The target is an XRE family transcriptional regulator from Bifidobacterium.

Target sequence: MSAKSSKKGGLVTSEAELMRDNLRGEMARRHKTQEDIAKAIGCGRPLVNRKLNGEKDFTLGDMENIAAMLDMTFLQLLTLLLQPIDNIKQIRP

Starting minibinder: DEEERLEKERAELRRKIRARIMRYIRMMRRRNGKGGEGESVVSEDDFSSLSKDEQIDFLKALLLYLILTMGISEEDAAKVYEREVKKIQ

In silico complex, binder last:
Amino acid sequence: MSAKSSKKGGLVTSEAELMRDNLRGEMARRHKTQEDIAKAIGCGRPLVNRKLNGEKDFTLGDMENIAAMLDMTFLQLLTLLLQPIDNIKQIRP
Amino acid sequence: DEEERLEKERAELRRKIRARIMRYIRMMRRRNGKGGEGESVVSEDDFSSLSKDEQIDFLKALLLYLILTMGISEEDAAKVYEREVKKIQ
């Protein structure tokens, strides 16, 4: 029991973290950097890093610009980001 | 106590909406002869396998899911919804 420290629990849902994990995976697959995202959404790299870590939210405009950078439609990107990371080995209870 | 109940309700809603989206994705893959393996990107042919009503419901579910998970404003989502529905109709 820690009476002295106050831990800020992020309001990060597992669903949101899955979406961020999927975005990071697609960036790696396509060799995209945080600088590429920063250019696409019109902000600095520090803010991109915070958005990827869940400290700030992406806007709908951000998502549209990221989709364009990845050569996807908006709907294609959204449906990609919400799927399980590993469909081949997923085990369902 | 009240906050715990509300959090549970929001979590259930997120799960229900995601499940609805995943049902559409599986349906699209099935209709296009994809075994649900390998490729995760939903193609334009996949979207075209849905009726217009199904495409609209799918779009609604996607935007609602973003509101619940990514903090997207309802106002911004409504603007995107209107724009995308015109492309469907």
């Amino acid at each position: 029991m820690s009476a002295k420290s106050s831990k800020k629990g992020g309001l990060v849902t597992s669903e949101a973290e899955l979406m961020r994990d999927n975005l990071r995976g697609e960036m790696a697959r396509r060799h995209k950097t945080q600088e590429d995202i920063a250019k696409a959404i019109g902000c600095g790299r520090p803010l991109v890093n915070r958005k990827l870590n869940g400290e700030k939210d992406f806007t709908l405009g951000d998502m549209e610009n990221i989709a364009a950078m990845l050569d996807m439609t908006f709907l294609q990107l959204l449906t990609l980001l919400l799927q399980p990371i590993d469909n081949i080995k997923q085990i369902r209870p | 106590d009240e906050e715990e109940r509300l959090e549970k309700e929001r979590a259930e809603l997120r799960r229900k909406i995601r499940a609805r989206i995943m049902r559409y994705i599986r349906m699209m893959r099935r209709r296009n002869g994809k075994g649900g393996e390998g490729e995760s990107v939903v193609s334009e042919d996949d979207f075209s396998s849905l009726s217009k009503d199904e495409q609209i419901d799918f779009l609604k579910a996607l935007l609602l899911y973003l509101i619940l998970t990514m903090g997207i404003s309802e106002e911004d989502a409504a603007k995107v919804y209107e724009r995308e529905v015109k492309k469907i109709q």

Every structure and binding effect described here is computed, not measured.

## Round 1: M22E

Our model estimates that M22E, in the binder's first helix, sharply diminishes binding. The methionine rests against target Q83 and P84, whereas glutamate finds no lasting partner, and binder R14 also leaves target T13. A charge probably substitutes poorly for that nonpolar packing. The starting design remains the reference.

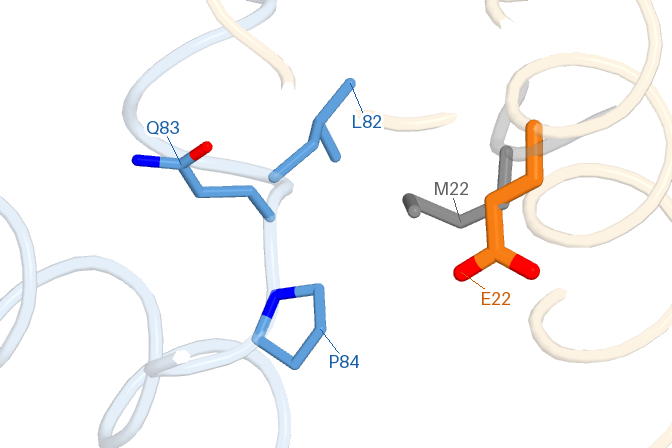
M22E near target L82, Q83 and P84, with the old side chain gray, the new one orange and target residues blue. Dashes in these pictures mark polar contacts in a single prediction; the text goes by what most predictions agree on, which may be fewer bonds.

## Round 2: K16A

The predicted outcome of K16A is essentially unchanged engagement of the target. Neither lysine nor alanine at this first-helix position holds a contact across the interface, which probably explains the tolerance. The reference keeps its lysine.

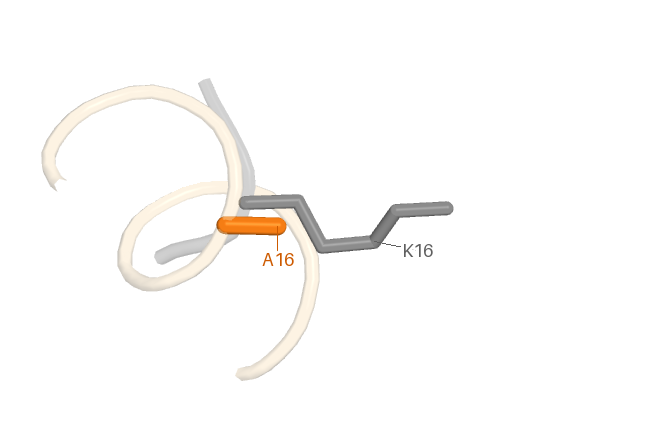
K16A, with no target residue near enough to draw.

## Round 3: E44P

Carrying E44P, the binder forms a stronger predicted interaction than the reference does. In helix 2, glutamate only grazes target T73 and Q76, while proline sits against Q76 and makes a backbone hydrogen bond to it.

The binder resettles, bringing its F47 onto target Q76 and T79 and its R18 onto target I85, while its R14 loses target T13 and E15, salt bridge included. The compact, rigid ring may help seat the helix. This design becomes the reference.

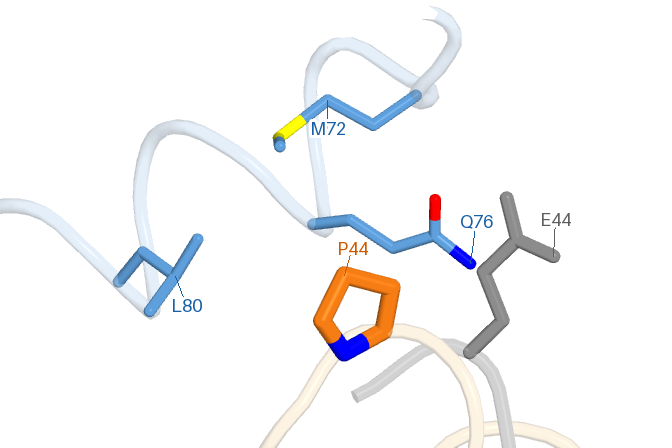
E44P near target M72, Q76 and L80, with the old binder superimposed on the new pose.

## Round 4: S40H

With S40H, the binder is expected to bind much as before. This loop serine just brushes target Q83, and histidine makes no persistent contact, so the side chain seems to matter little. Binder R14 regains its salt bridge to target E15, while binder Y65 loses target I85. The change is not kept.

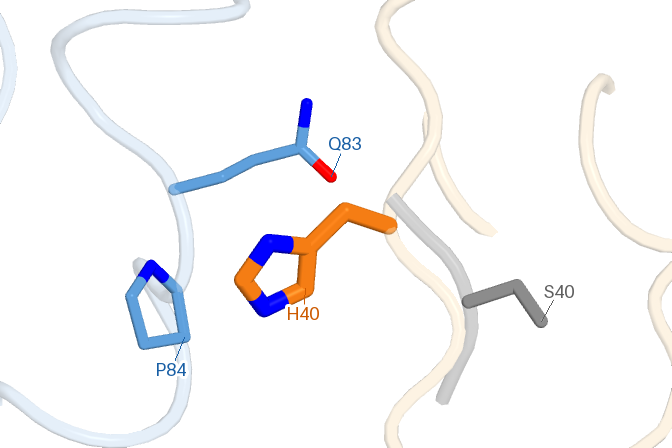
S40H beside target Q83 and P84.

## Round 5: L64R

For L64R, in helix 3, the computed effect is an increase in binding. Neither residue keeps contact with the target, and the only gain lies elsewhere, between binder P44 and target M72. Arginine may suit a position outside the interface, but the contacts do not really explain the result. The reference now carries E44P and L64R.

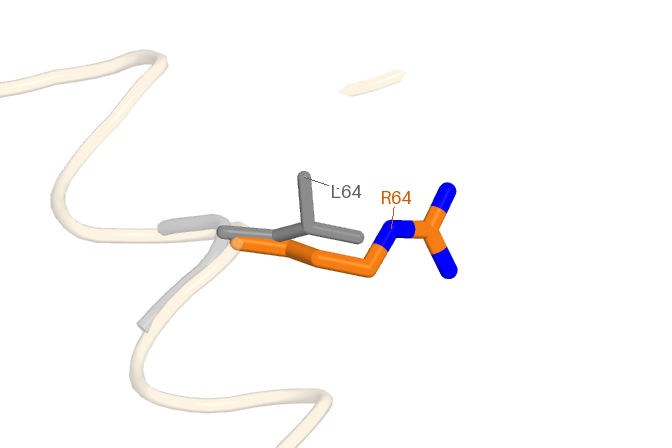
L64R, with no target residue within drawing distance.

## Round 6: I25R

For the binder carrying I25R, modelled association is disfavored relative to the reference. Arginine reaches from helix 1 to lie against target T79 and Q83, which isoleucine only skims. However, backbone hydrogen bonds from binder V42 to target Q83 and from binder P44 to target Q76 disappear, perhaps outweighing the added packing. I25 stays.

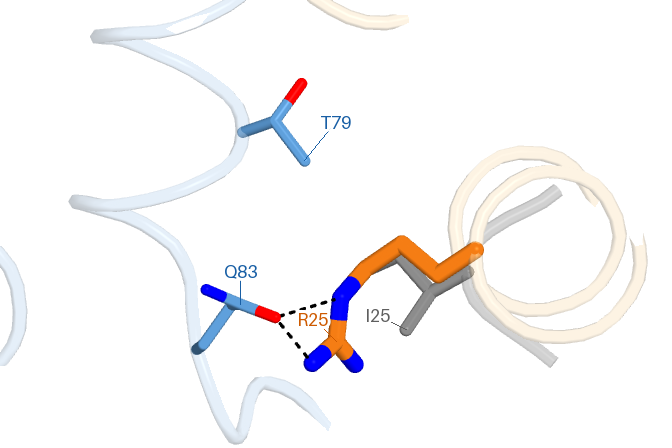
I25R next to target T79 and Q83.

## Round 7: T69K

Our model estimates that T69K greatly weakens binding. Threonine in helix 3 leans on target E15; lysine keeps that contact and adds a salt bridge, while binder P44 loses target M72. The contacts hardly account for so large a drop, though confining and desolvating a lysine can cost more than an ion pair returns. T69 is retained.

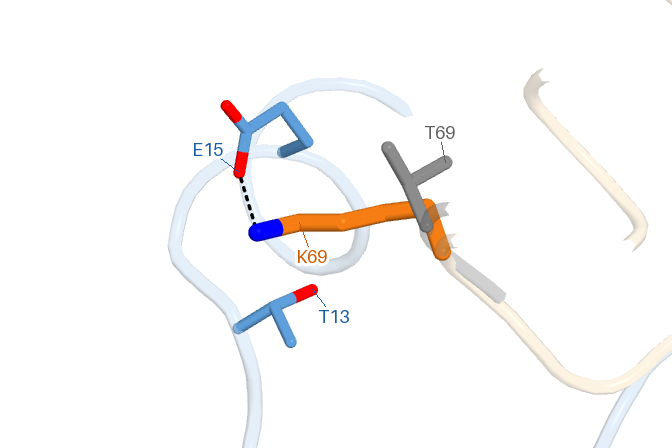
T69K with target T13 and E15.

## Round 8: Y65T

The predicted outcome of Y65T is a large loss of engagement. The helix 3 tyrosine hydrogen-bonds to target E15 and lies against both E15 and I85. Threonine, presumably too short to span them, meets target L82 instead. The binder moves, and although its L59 gains target L75, its P44 and F47 both give up contacts. The reference stands.

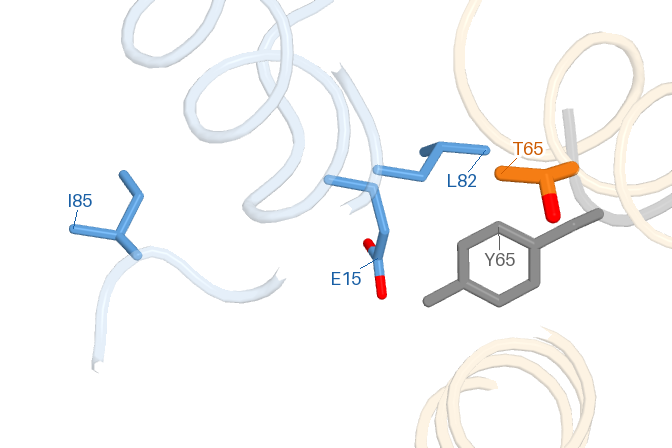
Y65T among target E15, L82 and I85.

## Round 9: L63M

Carrying L63M, the binder forms a far weaker modelled interaction than the reference. Leucine in helix 3 touches target L60 and F74, but methionine keeps only F74. The binder repositions, gaining contacts with target L80 and L82 while shedding others with M72, T79 and Q83. Leucine's branched shape seems to matter beyond its hydrophobicity, and it stays.

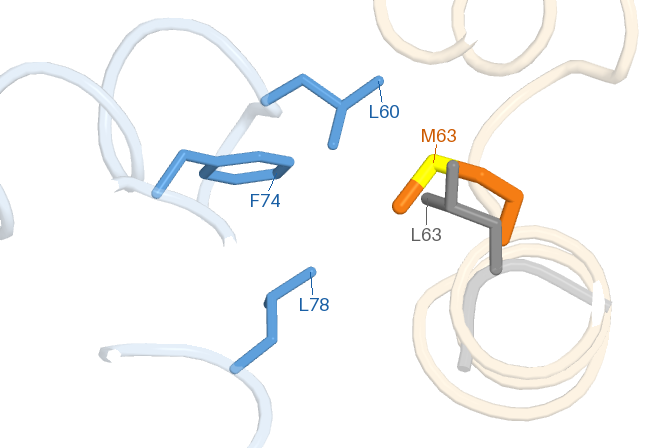
L63M near target L60, F74 and L78.

## Round 10: P44Y

With P44Y, the binder is predicted to bind much less readily. Tyrosine preserves the packing and backbone hydrogen bond with target Q76 but loses target M72. Since proline outperforms both glutamate and tyrosine, its compact shape or backbone restraint is probably what counts. The reference keeps P44.

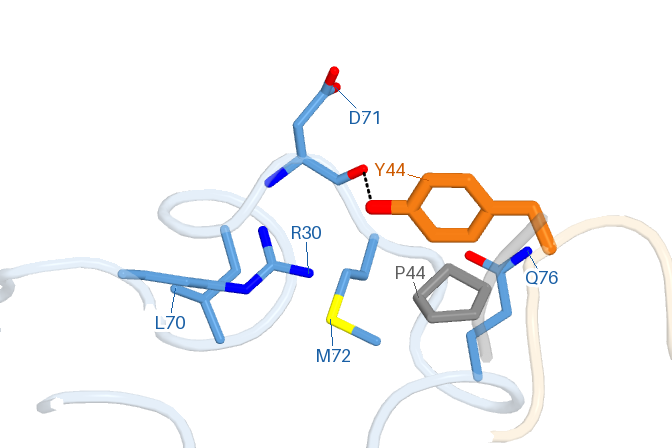
P44Y with target R30, L70, D71, M72 and Q76.

## Round 11: R18F

For R18F, in helix 1, computed binding falls steeply. Both side chains contact target I85, so the cause may be indirect. Binder Q55 and T69 come away from target L75 and E15, respectively, and a new salt bridge between binder R29 and target D86 apparently cannot compensate. The change is dropped.

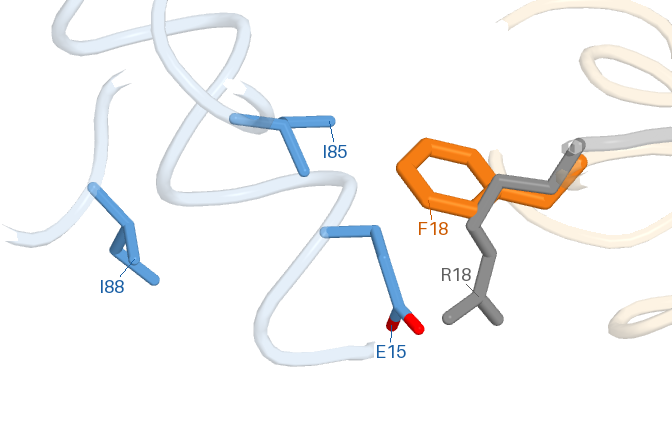
R18F alongside target E15, I85 and I88.

## Round 12: L59Q

For the binder carrying L59Q, predicted association is strongly disfavored relative to the reference. Leucine in helix 3 meets target F74, whereas glutamine meets L75. The complex rearranges, with binder I21, R29 and V42 gaining contacts as binder F47 and Q55 lose some. A polar amide probably suits this hydrophobic patch poorly. L59 remains.

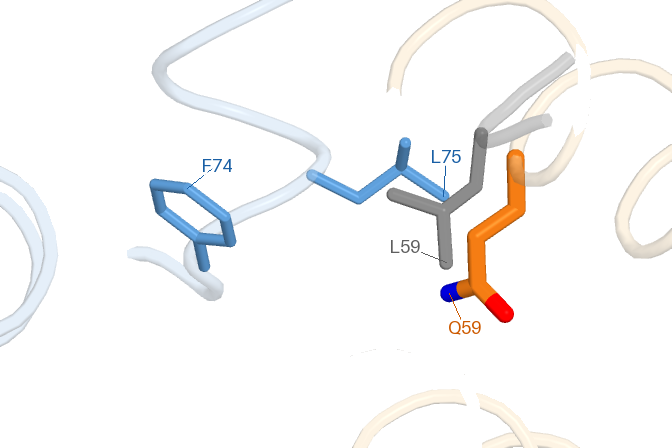
L59Q beside target F74 and L75.

## Round 13: V80A

Our model estimates that V80A cuts binding severely. Valine in helix 4 nestles among target L60, E64 and F74; alanine scarcely reaches L60 and E64 and misses F74. Binder P44 also loses target M72. The smaller side chain likely leaves a gap, and the reference is unchanged.

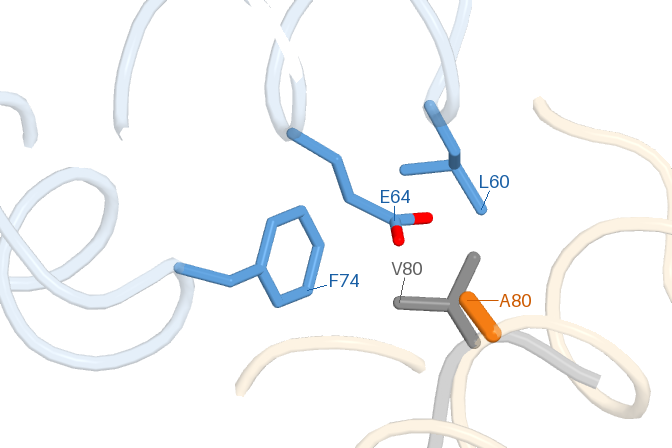
V80A among target L60, E64 and F74.

## Round 14: D76I

The computed outcome of D76I is a major loss of engagement. Isoleucine in helix 4 settles against target L60, which aspartate only brushes. But the binder shifts: its V42 gains target T79 yet loses the backbone hydrogen bond to Q83, and its P44 loses target M72 and the bond to Q76. The local gain may come at the expense of overall seating. D76 stays.

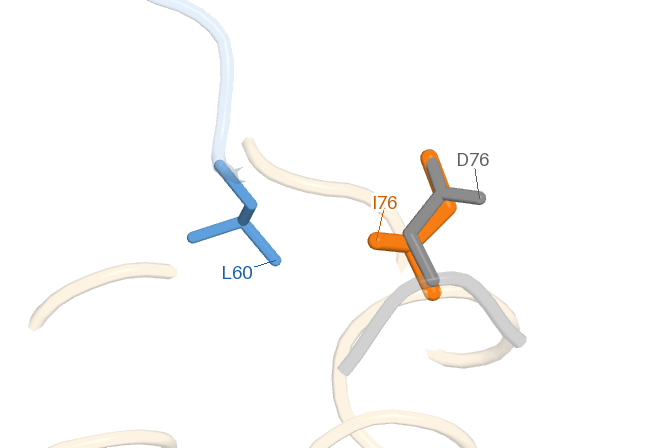
D76I next to target L60.

## Round 15: L66G

Carrying L66G, the binder has a much weaker predicted interaction than the reference. Leucine in helix 3 rests on target L78, and glycine leaves that surface without its contact. The binder reorients, its V42 swapping a backbone hydrogen bond from target Q83 to Q76 as its P44 loses contacts. Both lost packing and a less stable helix could contribute. The leucine is kept.

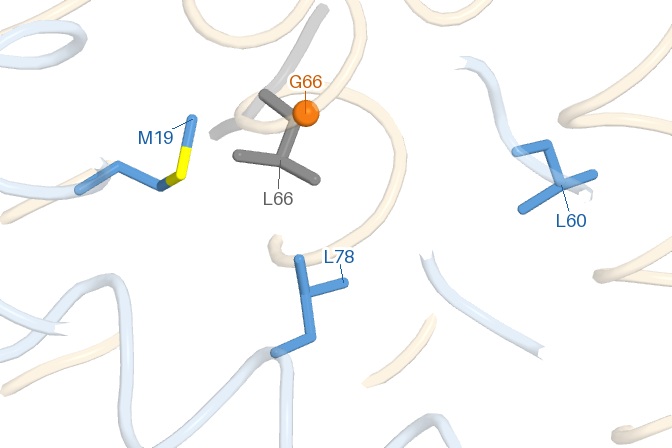
L66G near target M19, L60 and L78.

## Round 16: E84Q

With E84Q, the binder is expected to bind about as readily as before. Glutamate in helix 4 lies against target F74 and the like-charged E64. Glutamine keeps F74 and hydrogen-bonds to E64, while binder V41 picks up target Q83. The apparent charge clash may therefore cost little, and the change is not adopted.

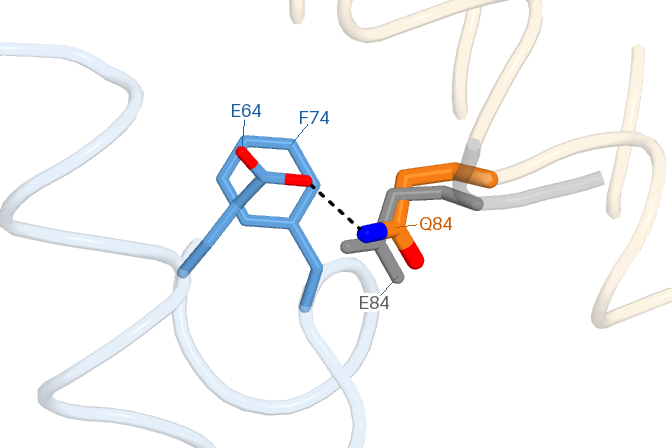
E84Q with target E64 and F74.

## The resulting design

The best design overall comes from round 5. It carries E44P and L64R and is predicted to bind better than the start, through a confidently modelled interface.

Final sequence: DEEERLEKERAELRRKIRARIMRYIRMMRRRNGKGGEGESVVSPDDFSSLSKDEQIDFLKALLRYLILTMGISEEDAAKVYEREVKKIQ

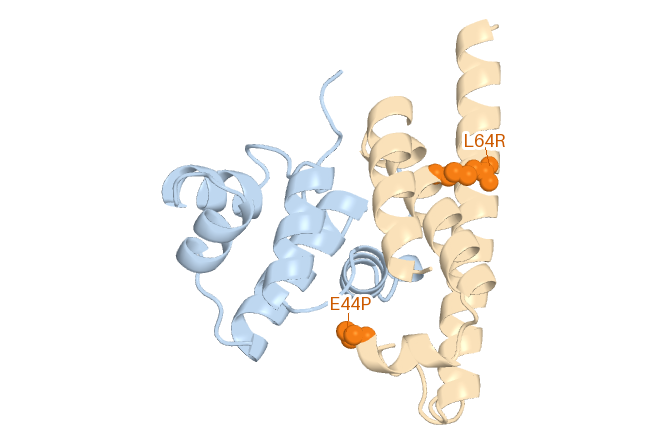
The final complex, with the target pale blue, the binder pale orange and the E44P and L64R side chains as orange spheres.

## What this target wants

The predictions favor closely fitted aliphatic side chains against target L60, F74 and L78: leucines at binder positions 59, 63 and 66, and valine at 80. Around target E15 and I85, they prefer the binder's long, hydrogen-bonding Y65, small T69 and charged R18 to the replacements tried. They also favor proline at binder position 44, against target M72 and Q76, and arginine over leucine at 64, off the interface. Binder positions 16, 40 and 84 tolerate the changes tested.

The predictions argue against shrinking or reshaping the hydrophobic anchors, or putting polar groups in place of binder M22 and L59. They also caution against chasing a single contact: extra packing at binder position 25 or 76, or a salt bridge at 69, comes with lost contacts at binder P44 and weaker predicted binding.